# Fitting a minibinder to a calponin-homology domain

The surface covered by this 91-residue helical minibinder is a mixture of helices and loops, where nonpolar side chains lie among charged ones. It belongs to a calponin-homology (CH) domain-containing protein from Bilateria.

Target sequence: MRAYTLSVLGKCTRDGGVPTDKDILEWANKKLSSNGKSSSIRSFQDRTISSASVVLDLIDTIKQGVVGIQLVKDDNSKEGKMDSAKYAITCGRKIGAGIYALPEDIVEVKPKMVMTVFACLMAQDFKMHSLI

Starting binder sequence: QSEEEAEEELILREMIRFFRAFADEMDEIEDDEHYELAMKGIIQALLIIEEIEEAMKKAKNEEERKKLREKLQKMLQAIIESVKEKAKKKQ

Modelled complex:
Amino acid sequence: MRAYTLSVLGKCTRDGGVPTDKDILEWANKKLSSNGKSSSIRSFQDRTISSASVVLDLIDTIKQGVVGIQLVKDDNSKEGKMDSAKYAITCGRKIGAGIYALPEDIVEVKPKMVMTVFACLMAQDFKMHSLI
Amino acid sequence: QSEEEAEEELILREMIRFFRAFADEMDEIEDDEHYELAMKGIIQALLIIEEIEEAMKKAKNEEERKKLREKLQKMLQAIIESVKEKAKKKQ
């Protein structure tokens, strides 16, 4: 079985199984706004991604109780951003997302790698909430 | 930390290495004019890598894991070649 894990996302695309970067972006911003988060991103090059706070917010909207807000450091240093990125990846995997990016990909805002984090979270959201 | 969790972590690290090598090859394709094609190819690779990772966890011996690695390499290469072909048509 090939595209099975993300095939749920095909219900949102005309191709029937591969979301575009725009599909992922629209999902992320809608998920955040519909769940009381003030975060949003304009693209996968958005420098606000560097702090990992939007990734943690998304994870929190997908499965409540996994992200400990007292464990999220609001520290703009490179060290603080790395700690938050590592925590975000840990939390994402804890909810079942298949994350293949490194923390530095988030901190440095490498657009293709960042997009993959959001795509994997989208897939996990659909698996958990798309009624199977 | 169990032996099973340690083995799964090793498999994950290997999948990350495959994915990053794939992403590096995709970066060699003109990114400013073929950005959407490259992003689509990366999404397709994610689907395959996630599936192969699950299969690696279920593999019963190293011979099965070796076959899965070979399958993954072939599938990722096929995506790269498909993107290159489509990039030629868009010029």
């Amino acid at each position: 079985m090939r595209a099975y894990t993300l095939s749920v996302l095909g219900k949102c695309t005309r191709d029937g199984g591969v979301p575009t970067d725009k599909d992922i972006l629209e999902w992320a911003n809608k998920k955040l706004s519909s769940n009381g988060k003030s975060s949003s991103i304009r693209s996968f090059q958005d420098r606000t991604i560097s702090s990992a706070s939007v990734v943690l917010d998304l994870i929190d909207t997908i499965k409540q109780g996994v992200v400990g807000i007292q464990l999220v450091k609001d520290d703009n240093s490179k060290e603080g951003k790395m700690d938050s990125a590592k925590y975000a990846i840990t939390c994402g995997r804890k909810i079942g997302a298949g994350i293949y990016a490194l923390p530095e990909d988030i901190v440095e805002v490498k657009p293709k790698m960042v997009m993959t984090v959001f795509a994997c979270l989208m897939a996990q959201d659909f698996k958990m909430h798309s009624l199977i | 930390q169990s032996e099973e969790e340690a083995e799964e972590e090793l498999i994950l690290r290997e999948m990350i290495r495959f994915f990053r090598a794939f992403a590096d090859e995709m970066d060699e394709i003109e990114d400013d004019e073929h950005y959407e094609l490259a992003m689509k190819g990366i999404i397709q690779a994610l689907l395959i890598i996630e599936e192969i990772e699950e299969a690696m966890k279920k593999a019963k011996n190293e011979e099965e894991r070796k076959k899965l690695r070979e399958k993954l390499q072939k599938m990722l290469q096929a995506i790269i070649e498909s993107v290159k072909e489509k990039a030629k048509k868009k010029q």

Binder helix 1 runs across target R93, Y100, L102 and M113, making salt bridges to D105 and K112. Helix 2 also meets target Y100 and extends over L6, V18, M115, T116 and C120. All structures and binding changes here come from computation, with nothing observed in an experiment. Each design is built from and compared with the incumbent, the best design so far.

## Design 1

M39F + I43A is predicted to weaken binding greatly. In helix 2, the phenylalanine leaves target K112 for a patch including V18, I24 and A119, while alanine gives up isoleucine's packing against target V18 and M115. The binder shifts, suggesting that the redistributed bulk fits poorly.

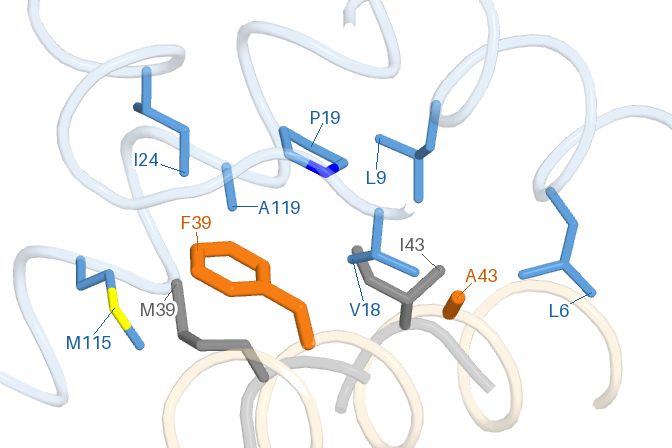
M39F + I43A near target V18, I24 and M115, with the old binder laid onto the new pose (old side chains gray, new orange, target blue). The close-ups each come from a single predicted structure, whose polar contacts are dashed; the text counts only contacts that most of the models share.

## Design 2

With M15D + I16F + E50V, predicted binding is weaker. Binder F16 adds contact with target L102, but positions 15 and 50 stop packing against target Y100, as does binder L12 in the shifted pose. Uncovering that aromatic ring probably outweighs the gain.

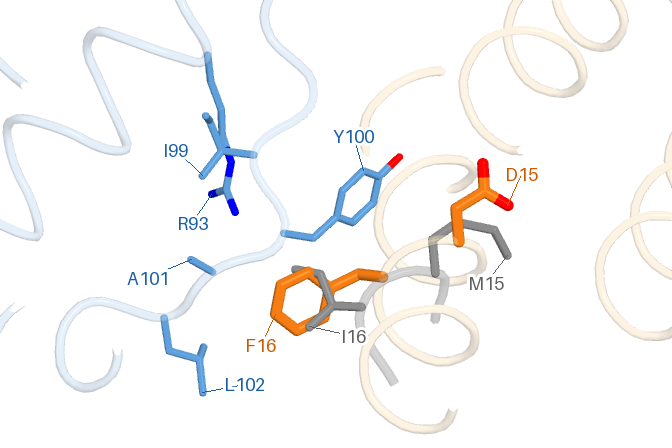
M15D + I16F beside target R93, Y100 and L102.

## Design 3

L47D + I49W is predicted to be severely damaging. The original helix 2 residues rest against target L6 and Y100, respectively. The variant cannot be placed reliably, so a charge facing leucine and an oversized ring beside tyrosine are only possible explanations.

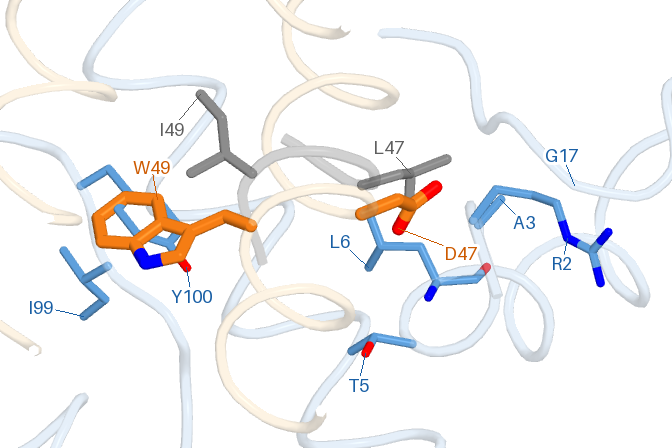
L47D + I49W laid onto the earlier pose, near target L6 and Y100.

## Design 4

I42T + E53H is predicted to strengthen binding. In helix 2, threonine retains contact with target K112 and adds M115. Histidine preserves the hydrogen bond to target Y100 and now lies against that residue too. The added packing plausibly helps, though neither substitution is tested alone. Both carry forward in the new incumbent.

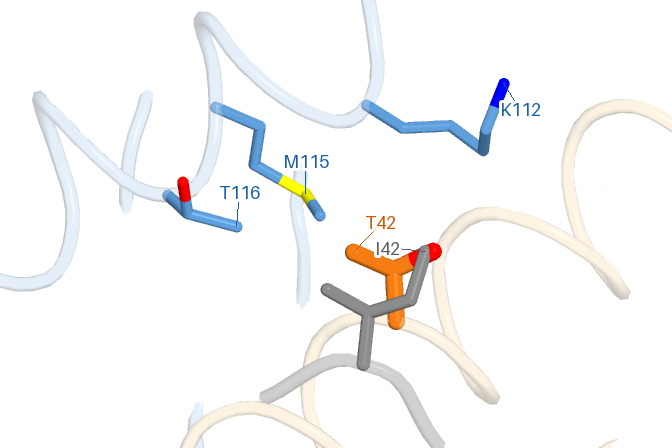
I42T beside target K112, M115 and T116.

## Design 5

A38I + E51R + H53Y is expected to give a much weaker binder. No dependable pose emerges to explain why. In the incumbent, binder E51 pairs with target R2, which an arginine could repel, and the larger side chains at 38 and 53 might crowd target K112 and Y100.

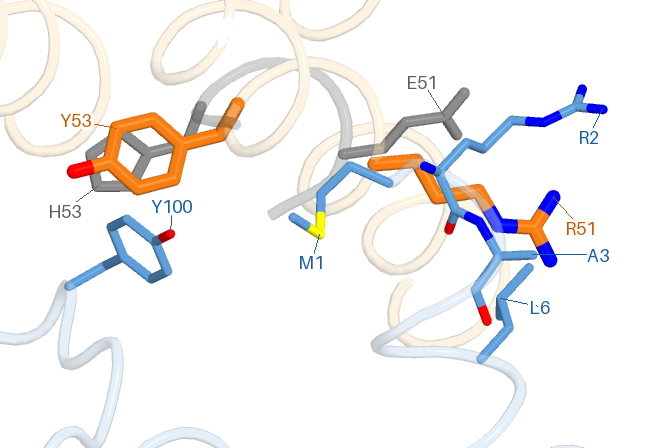
E51R + H53Y laid onto the earlier pose, near target R2 and Y100.

## Design 6

Predicted binding is far weaker with L12D + E50F + E51D. Binder D12 forms a salt bridge to target R93, and binder D51 trades target R2 for K127 and hydrogen bonds to Y4 and T5. However, positions 12 and 50 both leave target Y100, and the new polar contacts apparently fail to compensate.

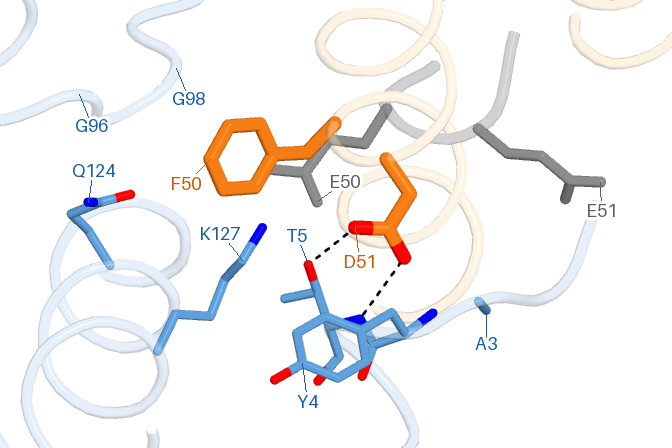
E50F + E51D near target Y4, T5, G98 and K127.

## Design 7

The R20W + M39Y design is predicted to bind more weakly. Tryptophan in helix 1 loses arginine's salt bridge to target D105 and its packing against L102. Tyrosine hydrogen-bonds to the backbone of target D21 but leaves P111 and K112, and the binder moves. Either ring may fit less well than the flexible chain it replaces.

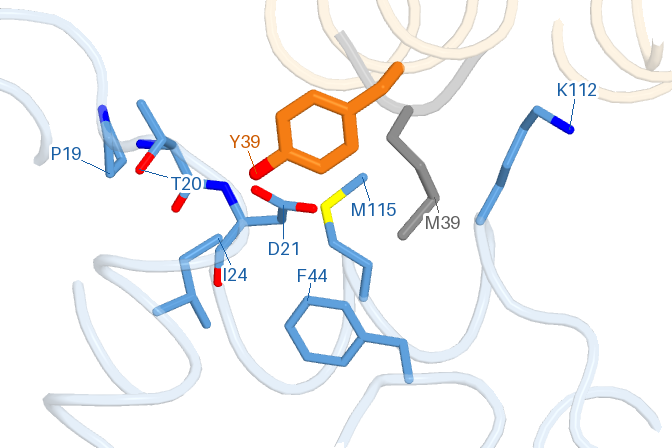
M39Y among target T20, D21, K112 and M115.

## Design 8

F19K + L46V + E51K is predicted to be highly damaging. With no reliable pose, we can only reason from the incumbent, whose F19 and L46 both cover target Y100 and T116. The substitutions would put a charge and a shorter side chain into that patch, and a positive charge beside target R2.

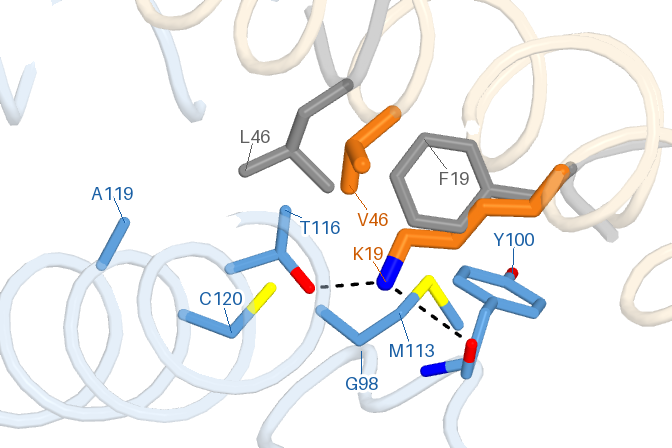
F19K + L46V with target Y100, M113, T116 and C120.

## Design 9

L12G + F19W + E30R is predicted to weaken binding sharply. Tryptophan keeps phenylalanine's partners, but glycine has no side chain to cover target R93 and Y100. Salt bridges from binder positions 27 and 30 to target K112 also disappear, and new backbone hydrogen bonds to that lysine seem insufficient to replace them.

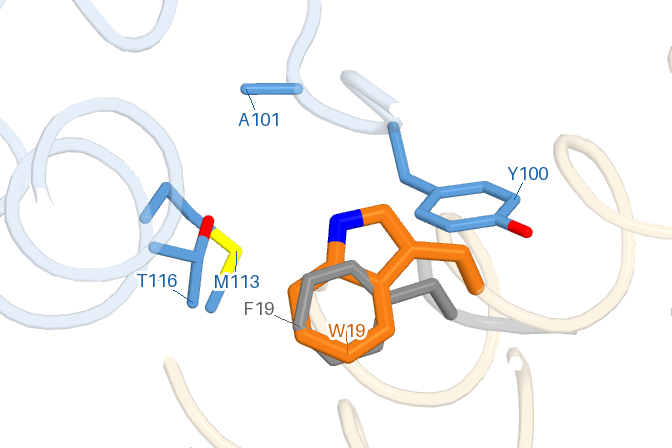
F19W against target Y100, M113 and T116.

## Design 10

For I16P + A23V, predicted binding is much weaker. Proline still touches target Y100 and valine adds target K112, but binder L12 loses target R93 and Y100. Proline lacks the backbone NH needed for helical hydrogen bonding, so it may distort helix 1.

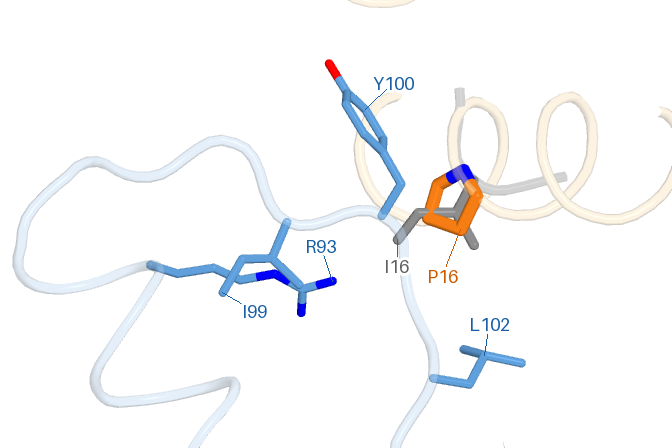
I16P near target R93, Y100 and L102.

## Design 11

M39A + E51S is expected to make a weaker binder. Of methionine's target partners, alanine retains only M115, while serine gives up the salt bridge to target R2. The pose changes, perhaps because these short side chains leave helix 2 less well supported.

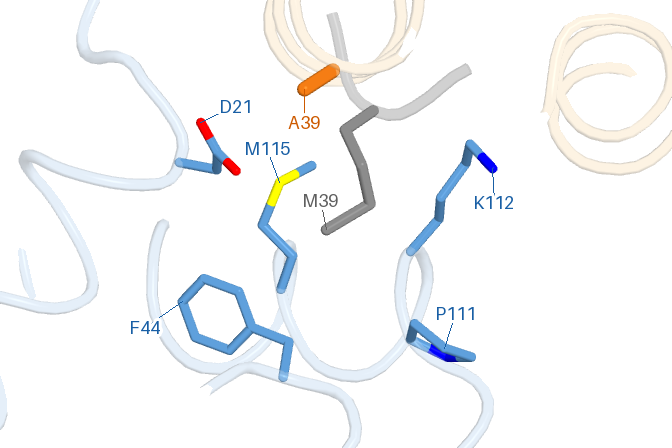
M39A near target D21, P111, K112 and M115.

## Design 12

E30N + K58I is predicted to be tolerated, with binding essentially unchanged. Loop position 30 loses its salt bridge to target K112, possibly at little cost because binder D27 also pairs with that lysine. Binder K58 only grazes target M1 to begin with. The incumbent stays.

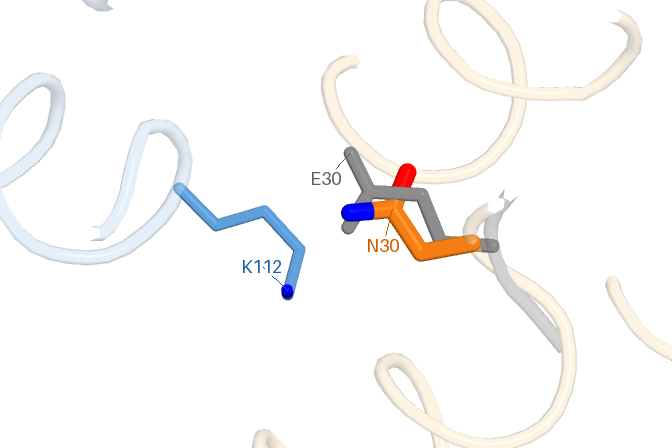
E30N beside target K112.

## Design 13

Y35Q + M39E leaves predicted binding about the same. In helix 2, glutamine exchanges packing against target Q45 and P111 for a hydrogen bond to K112. Glutamate still lies against target M115, but brings its charge near the acidic D21. Gains and losses may cancel, and neither substitution is kept.

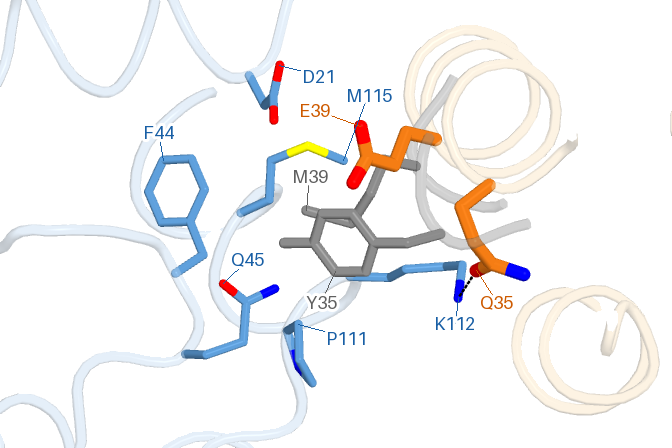
Y35Q + M39E near target D21, Q45, K112 and M115.

## Design 14

The D27K + E54R design is predicted to bind far more weakly. Position 27 in helix 1 loses its salt bridge to target K112, and position 54 in helix 2 nearly lets go of target M1. Reversing both charges probably suits a surface bearing K112 and R2 poorly.

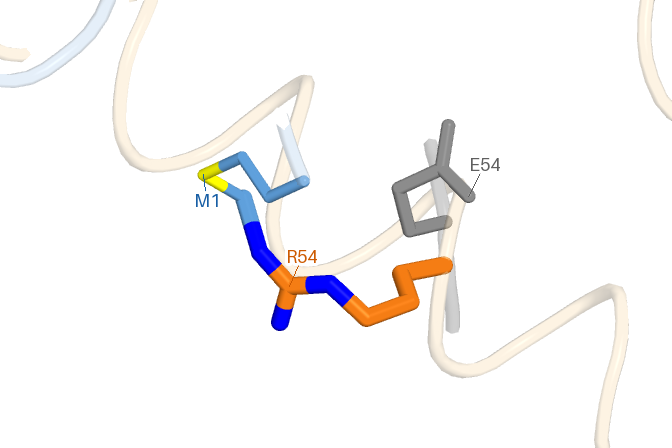
E54R near target M1, with the old binder laid onto the new pose.

## Design 15

F19M + A38G + S82E is predicted to be strongly advantageous. Methionine keeps phenylalanine's contacts with target Y100, M113 and T116, and neighboring binder R20 now reaches M113 as well. Position 38 still only brushes target K112, and position 82 in helix 3 makes no lasting contact.

A flexible methionine may settle better than a rigid ring, but the contacts do not explain so large a gain or identify its source. All three substitutions enter the incumbent.

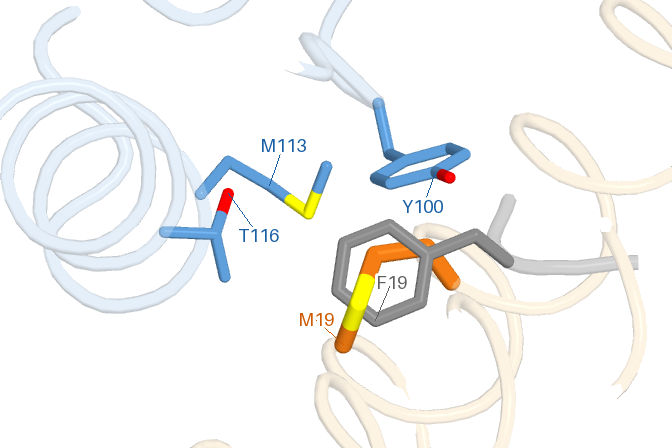
F19M against target Y100, M113 and T116.

## Design 16

With L12F + R20Y + E36K, predicted binding is much weaker. Phenylalanine extends its packing to target G98 and I99. However, tyrosine replaces the salt bridge to target D105 with a hydrogen bond, lysine loses the bridge to target K22, and binder M19 leaves target T116. The lost charge pairs may outweigh the added aromatic contact.

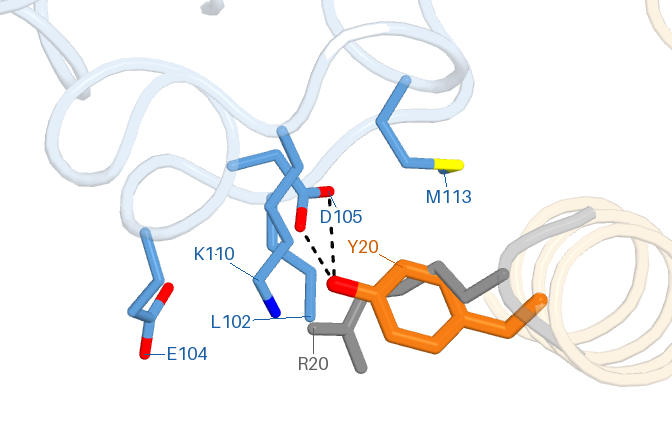
R20Y near target L102, D105 and M113.

## Design 17

L46F + H53Q is predicted to weaken binding. Phenylalanine keeps leucine's partners and adds target A119, glutamine preserves both kinds of contact with target Y100, and binder E50 gains a salt bridge to target K127. These contacts do not account for the decline, though crowding at position 46 is possible.

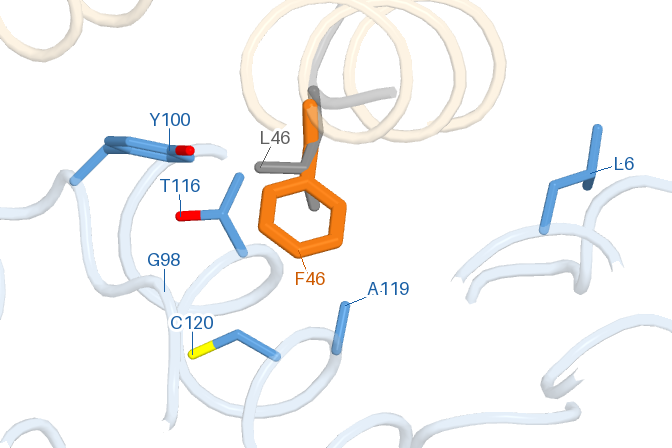
L46F among target Y100, T116, A119 and C120.

## What the target asks of a binder

Design 15 is the best overall. It carries F19M + A38G + I42T + E53H + S82E and is predicted to bind much more tightly than the starting binder, with a confidently modelled interface.

Final sequence: QSEEEAEEELILREMIRFMRAFADEMDEIEDDEHYELGMKGTIQALLIIEEIHEAMKKAKNEEERKKLREKLQKMLQAIIEEVKEKAKKKQ

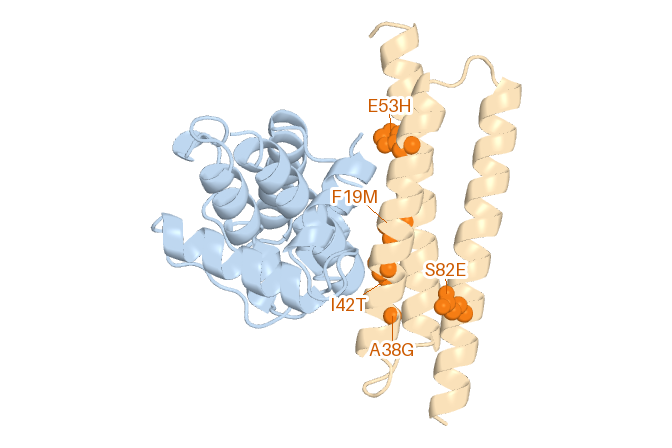
The final complex, with the target pale blue, the binder pale orange and side chains that differ from the start as orange spheres.

The predictions favor surrounding target Y100 with binder L12, M15, I16 and M19 from helix 1 and L46, I49, E50 and H53 from helix 2. Most are medium-sized nonpolar side chains, and histidine supplies both packing and a hydrogen bond. Binder M39, T42 and I43 cover target M115, while binder L47 meets target L6 and V18. At position 39, a long, flexible chain seems to matter more than strict hydrophobicity, since glutamate is tolerated alongside Y35Q.

Around this packing, the predictions favor complementary charges: arginine at binder position 20 for target D105, and acids at 27, 36 and probably 51 near target K112, K22 and R2, respectively. The salt bridge from binder E30 appears dispensable.

They disfavor reversing those complementary charges, uncovering target Y100, putting proline in helix 1, or adding aromatic bulk at binder positions 20, 39 and 46. Because every design combines substitutions, each of these single-position preferences remains an inference.